# A helical minibinder against an SRA1/Sec31 domain

A valine sat in a short loop between helices, with an aspartate beside it and several arginines nearby. This was the binding site on the target, an SRA1/Sec31 domain-containing protein from Allomyces macrogynus.

Target sequence: MTIPGWNDPNAAIFHAHLDDTADAAQDQVHARLAAVVDKVKAAPPAGLNTRIIADSEKRLQDVLQRLHTHALPTPLAAQIALVLDAYEAQNADETARQLQTLSTSFVDESRWIVGLRRLLAA

Starting binder, 84 residues: QPESFFRKILSNPELRIQFFNYLYNFARENGDEEELEKMFKLLAEDPELAEKMFEKLLEEYKKTGGSFEDVIEDFIEAIMIMVQ

Modelled complex:
Amino acid sequence: MTIPGWNDPNAAIFHAHLDDTADAAQDQVHARLAAVVDKVKAAPPAGLNTRIIADSEKRLQDVLQRLHTHALPTPLAAQIALVLDAYEAQNADETARQLQTLSTSFVDESRWIVGLRRLLAA
Amino acid sequence: QPESFFRKILSNPELRIQFFNYLYNFARENGDEEELEKMFKLLAEDPELAEKMFEKLLEEYKKTGGSFEDVIEDFIEAIMIMVQ
Repeated sequence: MTIPGWNDPNAAIFHAHLDDTADAAQDQVHARLAAVVDKVKAAPPAGLNTRIIADSEKRLQDVLQRLHTHALPTPLAAQIALVLDAYEAQNADETARQLQTLSTSFVDESRWIVGLRRLLAA
Repeated sequence: QPESFFRKILSNPELRIQFFNYLYNFARENGDEEELEKMFKLLAEDPELAEKMFEKLLEEYKKTGGSFEDVIEDFIEAIMIMVQ
């Protein structure tokens, strides 16, 4: 099957399915990112005081809201997922590499990425 | 097209020198020599990336009432993430 036109009824069903898949991926990234914030707040690592945690959480509010409303570009949500994959696997070197890619690929997002790095590097 | 604040600093020789001295002194306290070298190499080789990032940080801190030092701290930390 070739890619159909935008206003074809079959294309509309196809695009609705793709949109639902992307939305579900953003819902999962939202939950995973929120869980990191909750985990760090509940058990602050040594060297990461509560003021830095609160500031980092505040920086992340914009990206969390955009994930919740499905407003994040798909490539950005995918790169966040790669960072979280490495972090959840406890792979510090890969986490750092994925954060590097996140930062260089999305320079407009630097303020909350700084907050994320602080939470993950603790 | 109006010049960004970042380019206005870099186009004035006295401001440019003061800006890079400030960056160096601030970054030296927070990074090792290898990281500092990588940071300044990135700034020299990709000034458009640096400008885009700096201007976005400046815009965000203007909205939230932050200081110029807040912009510099985040700028350095974000560059350090890129070169680590």

All structures and binding effects here came from computation, not from measurement. Every mutation was made in the binder, and each mutant was built on and compared with the working design, the best one so far. The starting binder met the target mainly through helices 4 and 5.

## Lysine 52 to leucine, tyrosine 61 to aspartate

Predicted binding came out far weaker than for the starting design. In helix 4, Lys52 had rested on the target's Val107, while Tyr61 had hydrogen-bonded to its Arg59 and leaned on Arg111. The mutant could not be placed reliably, leaving the cause open.

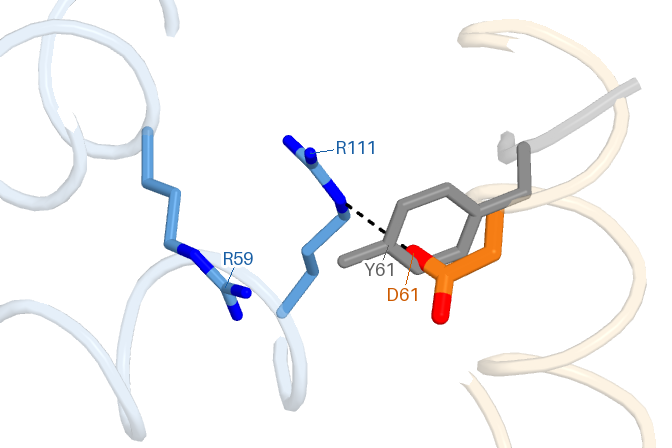
Tyrosine 61 to aspartate near target Arg59 and Arg111, with the old side chain gray, the new one orange and target residues blue. Dashes in these pictures mark polar contacts in a single prediction; the description keeps to bonds found in a majority of the models.

## Isoleucine 9 to phenylalanine, isoleucine 17 to asparagine, lysine 52 to arginine

The modelled complex appeared much less stable. Arg52 still lay against the target's Val107, and positions 9 and 17, in helices 1 and 2, made no lasting contact. Binder Lys56 and Asp74 gained polar contacts, but Leu49, Met53 and Leu57 lost packing, suggesting that helix 4 had shifted.

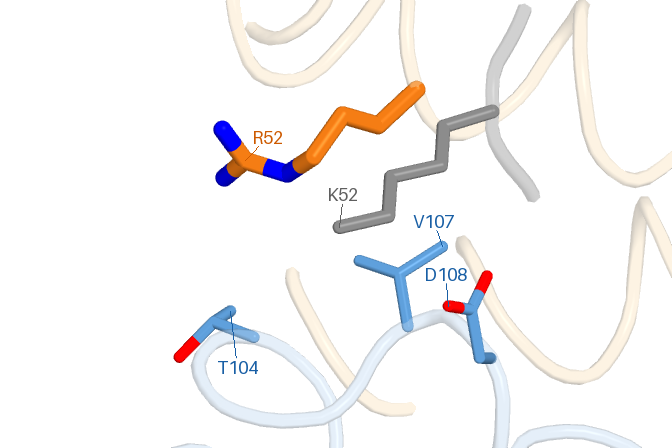
Lysine 52 to arginine beside target Thr104, Val107 and Asp108.

## Leucine 49 to lysine, lysine 52 to arginine

Predicted binding improved, and this mutant became the working design. Both helix 4 positions kept their packing on the target's Val107. Lys49 added a hydrogen bond to the backbone of Thr104, Arg52 added a salt bridge with Asp108, and binder Met53 now reached Val107 too. Long basic side chains plausibly suited this loop because their stems could cover the valine while their tips found oxygen atoms.

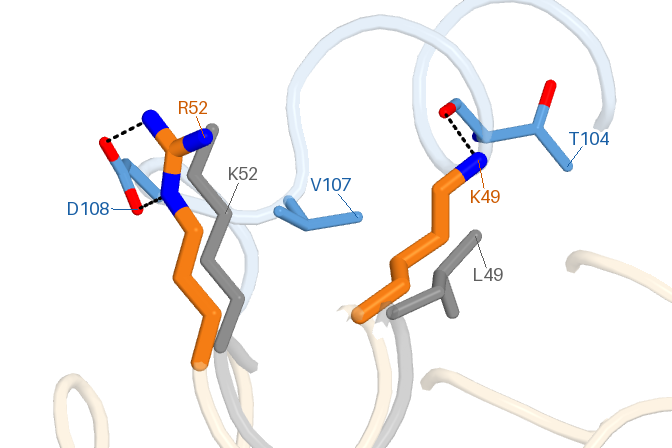
Leucine 49 to lysine and lysine 52 to arginine with target Thr104, Val107 and Asp108.

## Isoleucine 17 to asparagine, tyrosine 61 to valine, methionine 80 to phenylalanine

Predicted affinity rose, and all three mutations were carried forward. In helix 5, Phe80 settled against the target's Arg117, where methionine had made no steady contact; aromatic rings often pair well with arginine. Val61 gave up the hydrogen bond to Arg59 but still touched Arg111, which gained a salt bridge with binder Asp74. Asn17 stayed off the interface, and no single mutation could be credited.

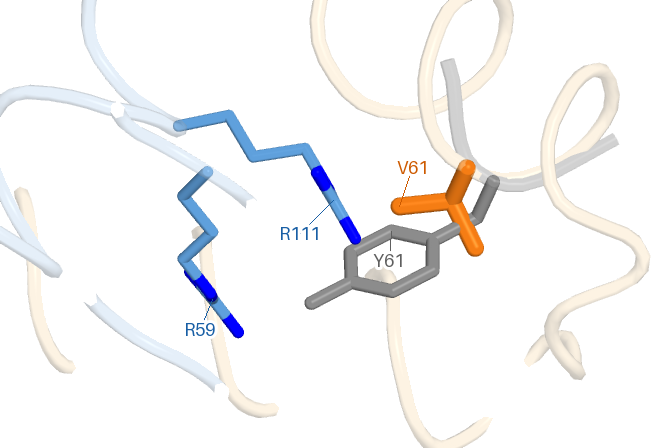
Tyrosine 61 to valine near target Arg59 and Arg111.

## Phenylalanine 5 to lysine, lysine 49 to leucine, threonine 64 to alanine

The prediction favored the working design by a wide margin, and the mutant had no dependable bound structure. Leucine could not supply the hydrogen bond from Lys49 to the target's Thr104. Thr64 had only grazed Arg111, and Phe5, away from the interface, may have supported the binder's fold.

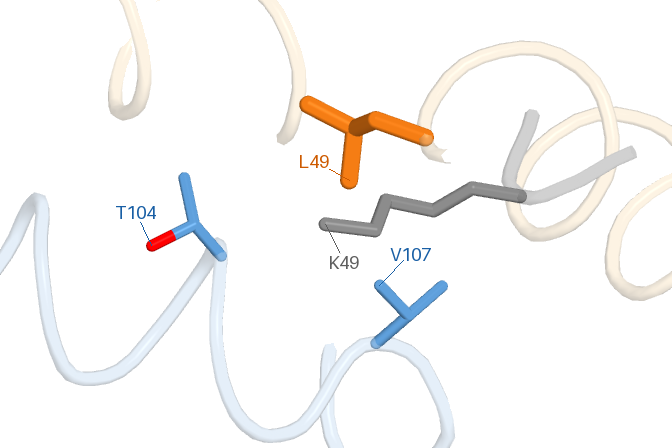
Lysine 49 to leucine beside target Thr104 and Val107.

## Leucine 23 to methionine, glutamate 37 to proline

Computed affinity hardly moved, and the mutations were not kept. These positions, in helices 2 and 3, made no steady target contact before or after. A new salt bridge between binder Asp74 and target Arg118 brought no evident benefit.

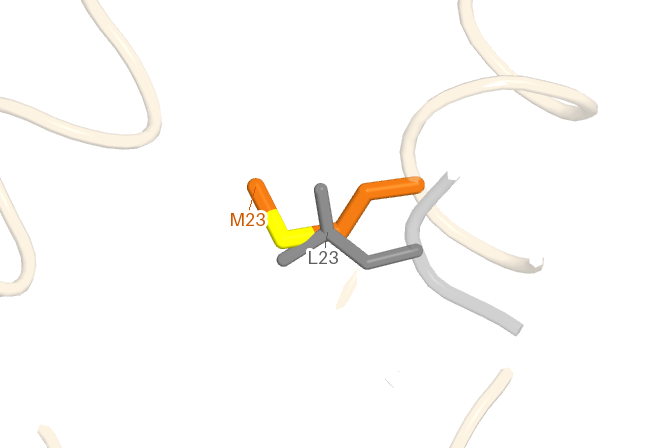
Leucine 23 to methionine, with no target residue close enough to draw.

## Lysine 49 to glutamate, arginine 52 to lysine, isoleucine 81 to valine

Binding was predicted to be far weaker, with no trustworthy placement. Glutamate could not donate the hydrogen bond to the target's Thr104, and lysine might not have reached Asp108 as arginine had. In helix 5, Ile81 had nestled against Leu99, Val114 and Arg117, a patch the smaller valine may have underfilled.

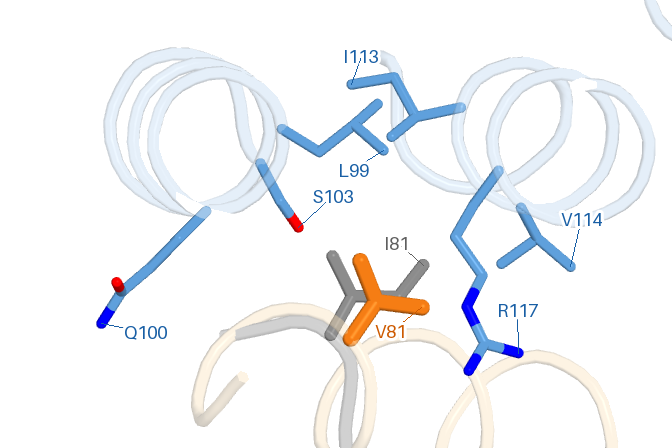
Isoleucine 81 to valine, laid onto the earlier pose, among target Leu99, Val114 and Arg117.

## Leucine 10 to methionine, phenylalanine 26 to tyrosine, glutamate 60 to aspartate

The modelled complex appeared more stable, so this became the working design. Asp60 in helix 4 lay against the target's Arg111, as glutamate had. Tyr26 in helix 2 now brushed Arg117, and Met10 stayed clear of the target. These small differences did not explain the gain.

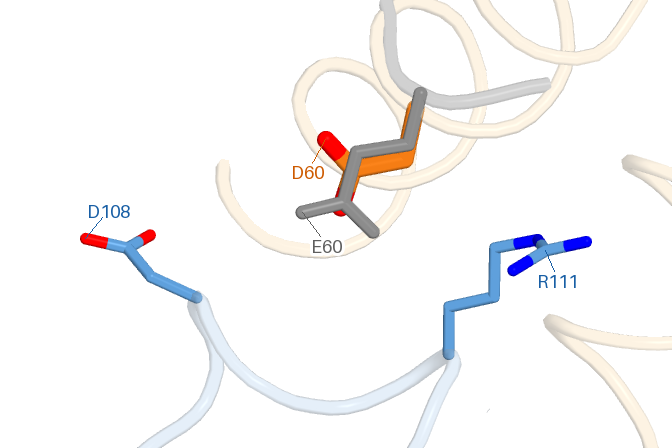
Glutamate 60 to aspartate near target Asp108 and Arg111.

## Lysine 49 to phenylalanine, leucine 57 to tyrosine, aspartate 74 to tyrosine

Predicted binding deteriorated sharply, and the binder's position became uncertain. Aromatic rings replaced the hydrogen-bond donor to the target's Thr104, the leucine lying on Ser110 and Arg111, and the salt-bridge partner of Arg59. Lost polar contacts or crowding could each have contributed.

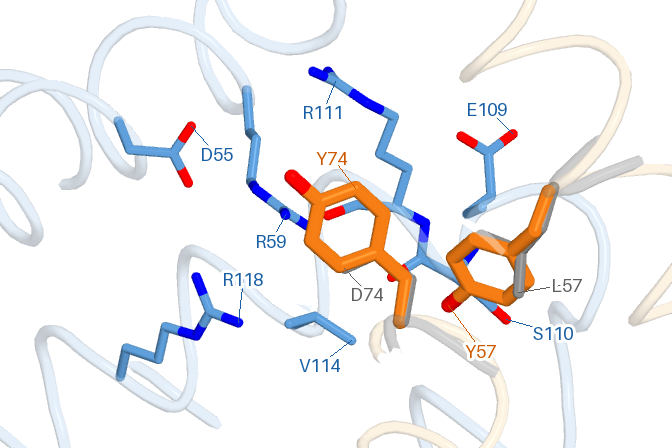
Leucine 57 to tyrosine and aspartate 74 to tyrosine, laid onto the earlier pose, near target Arg59, Ser110 and Arg111.

## Methionine 53 to threonine, alanine 78 to tryptophan, phenylalanine 80 to aspartate

Predicted affinity fell steeply. Thr53 only skimmed the target's Val107 and Ser110, which methionine had covered. Trp78 in helix 5, despite its bulk, touched the target as lightly as alanine had. Asp80 traded ring packing on Arg117 for a salt bridge, which was not enough to rescue this combination.

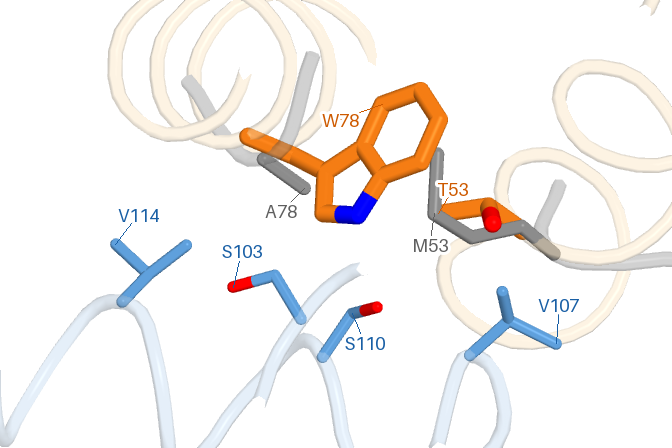
Methionine 53 to threonine and alanine 78 to tryptophan with target Ser103, Val107, Ser110 and Val114.

## Aspartate 60 to lysine, valine 83 to alanine

The working design held a large predicted advantage, and no reliable complex emerged. Val83 had made only glancing contact with the target's Gln100. Asp60 had rested on Arg111, so charge repulsion from the new lysine was a plausible, though unisolated, cause.

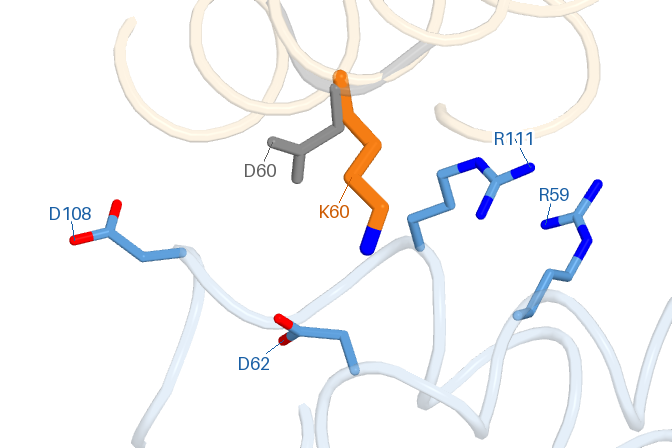
Aspartate 60 to lysine, laid onto the earlier pose, near target Arg59, Asp108 and Arg111.

## Lysine 49 to leucine, arginine 52 to lysine, aspartate 60 to glutamate

Computed affinity moved far downward with these three starting residues restored. Leu49 still covered the target's Val107 but lost the hydrogen bond to Thr104. Lys52 lost the salt bridge and only grazed Val107 and Asp108, while Glu60 kept its contact with Arg111. The result suggested that the polar contacts at the loop mattered, and that positive charge alone was insufficient at position 52.

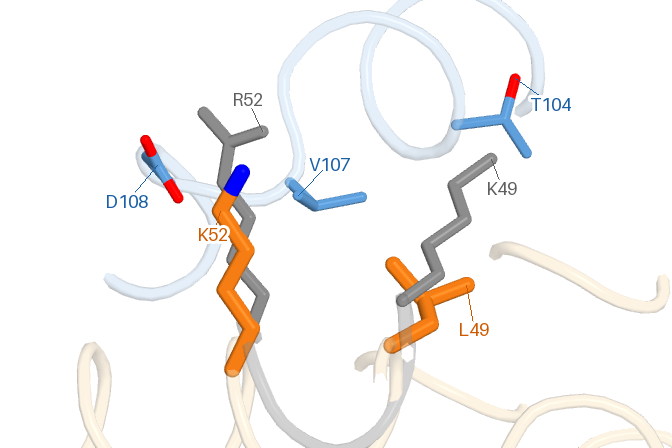
Lysine 49 to leucine and arginine 52 to lysine with target Thr104, Val107 and Asp108.

## Arginine 52 to glutamate, leucine 57 to methionine, glutamate 77 to arginine

Predicted binding came out much weaker, without a credible pose. Arg52 had paired with the target's Asp108, and Glu77 in helix 5 with Arg117 and Arg118. Both reversals probably set like charges face to face, obscuring any effect of Met57 near Ser110 and Arg111.

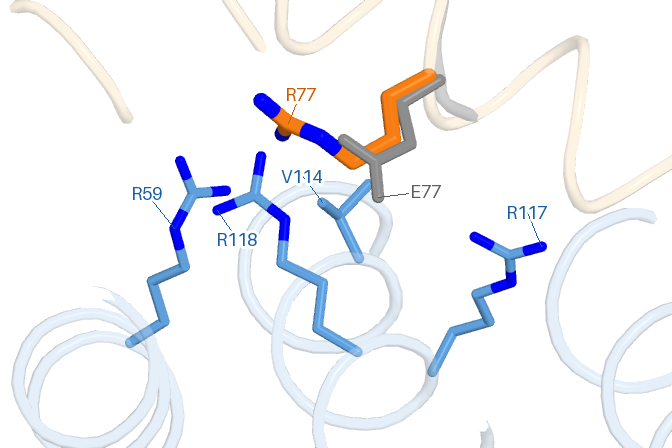
Glutamate 77 to arginine, laid onto the earlier pose, near target Val114, Arg117 and Arg118.

## Valine 61 to phenylalanine, methionine 82 to isoleucine

The modelled complex appeared far less stable. Phe61 pressed more firmly on the target's Arg111, and Ile82 kept methionine's packing on Ser103 and Thr104 and its backbone hydrogen bond to Gln100. Binder Thr64 and Asp74 gained contacts, but Lys49 lost its hydrogen bond and Met53 left Ser110. The new side chains may have nudged helix 4 out of place.

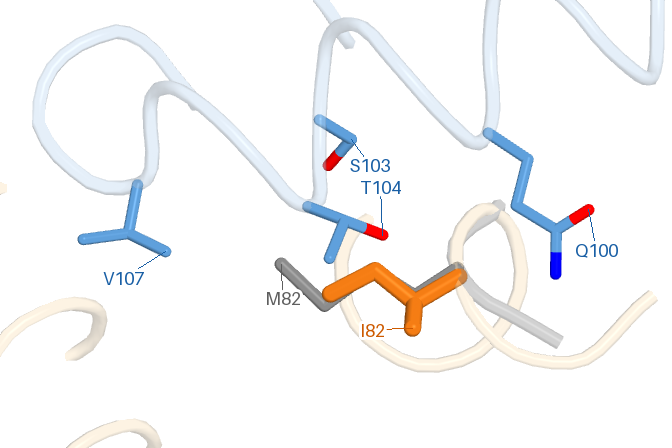
Methionine 82 to isoleucine beside target Gln100, Ser103 and Thr104.

## Tyrosine 26 to phenylalanine, lysine 56 to histidine, valine 83 to leucine

Predicted binding deteriorated greatly. His56 in helix 4 kept lysine's packing on the target's Asp108 and added a hydrogen bond, while Leu83 still only skimmed Gln100. Binder Glu77 gained packing on Arg118, but Phe26 and Phe80 lost touch with Arg117, and Lys49 lost its bond to Thr104. Those losses apparently outweighed the gains.

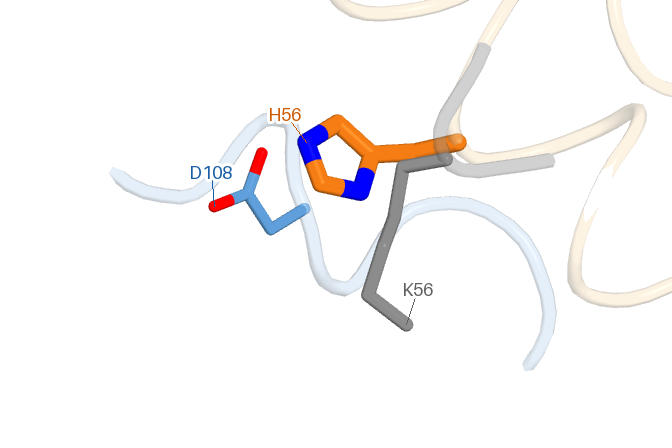
Lysine 56 to histidine beside target Asp108.

## Arginine 52 to alanine, isoleucine 81 to leucine

Predicted affinity dropped a long way. Ala52 reached neither Val107 nor Asp108 on the target. Leu81 kept Leu99 and Arg117 but exchanged Val114 for Ser103, and binder Met53 and Phe80 also lost packing. Both main helices seemed to have loosened their hold.

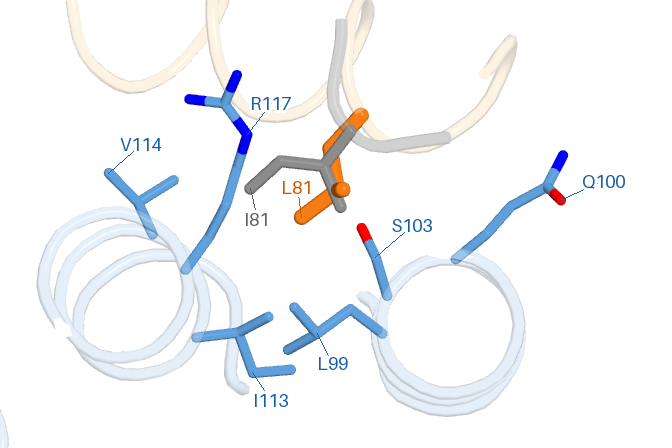
Isoleucine 81 to leucine among target Leu99, Ser103, Val114 and Arg117.

## Lysine 49 to phenylalanine, valine 61 to isoleucine, phenylalanine 80 to tryptophan

The computed comparison went heavily to the working design. Phe49 covered the target's Val107 but could not hydrogen-bond to Thr104. Ile61, like valine, only brushed Arg111, and Trp80 made less contact with Arg117 than phenylalanine had. Larger side chains had not produced a closer fit.

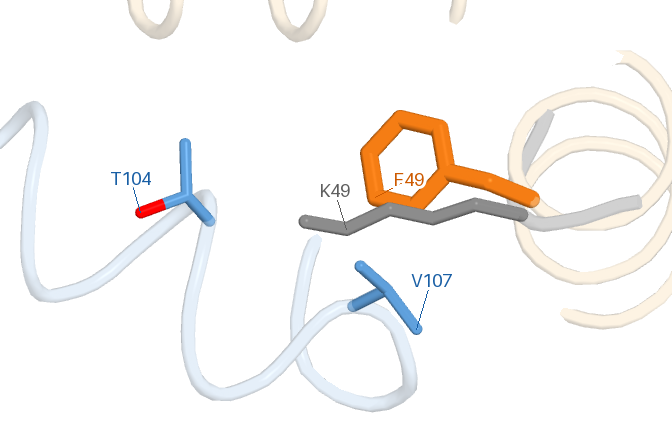
Lysine 49 to phenylalanine beside target Thr104 and Val107.

## Leucine 57 to tyrosine, alanine 78 to phenylalanine, valine 83 to serine

Modelled affinity moved sharply downward, and the binding position was unresolved. Leu57 and Ala78 had both faced the target's Ser110, so two rings may have crowded that surface. Ser83 replaced a valine only marginally in contact with Gln100.

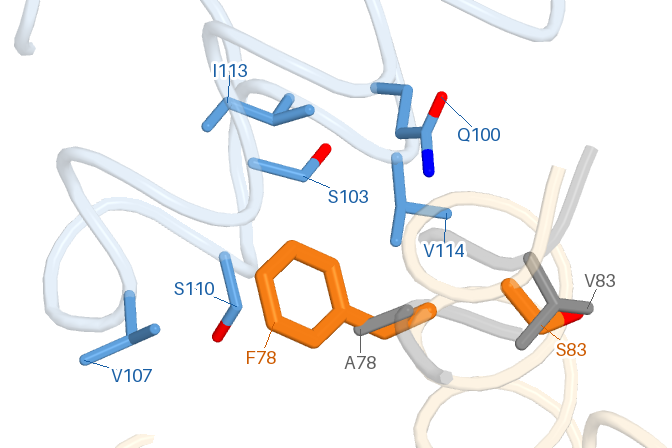
Alanine 78 to phenylalanine and valine 83 to serine, laid onto the earlier pose, near target Gln100, Ser103, Ser110 and Val114.

## Arginine 52 to tyrosine, aspartate 74 to leucine, methionine 82 to glutamine

Binding was predicted to be far weaker, with no dependable structure. The mutations removed the charges that had paired with the target's Asp108 and Arg59, and put a polar side chain where Met82 had lain on Ser103 and Thr104. Their effects could not be separated.

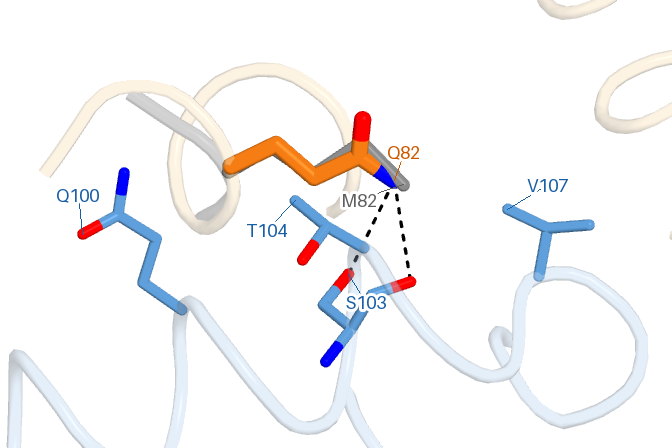
Methionine 82 to glutamine near target Gln100, Ser103 and Thr104.

## The final design

The best design carried Met10, Asn17, Tyr26, Lys49, Arg52, Asp60, Val61 and Phe80. It was predicted to bind far better than the starting design, with a confidently modelled interface.

Final sequence: QPESFFRKIMSNPELRNQFFNYLYNYARENGDEEELEKMFKLLAEDPEKAERMFEKLLEDVKKTGGSFEDVIEDFIEAIFIMVQ

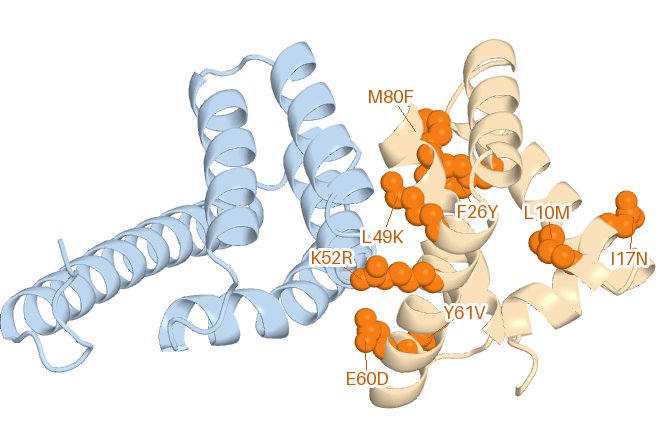
The whole final complex, with the target pale blue, the binder pale orange and side chains that differ from the start as orange spheres.

## What the predictions favored

At the target's Val107 loop, the predictions favored long basic side chains on helix 4: Lys49 to reach the Thr104 backbone and Arg52 to pair with Asp108. Beside them, Met53 and Leu57 covered the surface from Val107 to Arg111, and Lys56 rested on Asp108.

Facing the target's arginines, they favored acidic residues: Asp60 by Arg111, Asp74 with Arg59, and Glu77 with Arg117 and Arg118. Helix 5 also supplied nonpolar packing, with Phe80 on Arg117, Ile81 on Leu99 and Val114, and Met82 on Ser103 and Thr104.

Because mutations came in groups, these preferences remained inferences. The predictions argued against reversing interface charges, placing large rings at binder positions 57 or 78, and giving up the polar contacts of Lys49 and Arg52.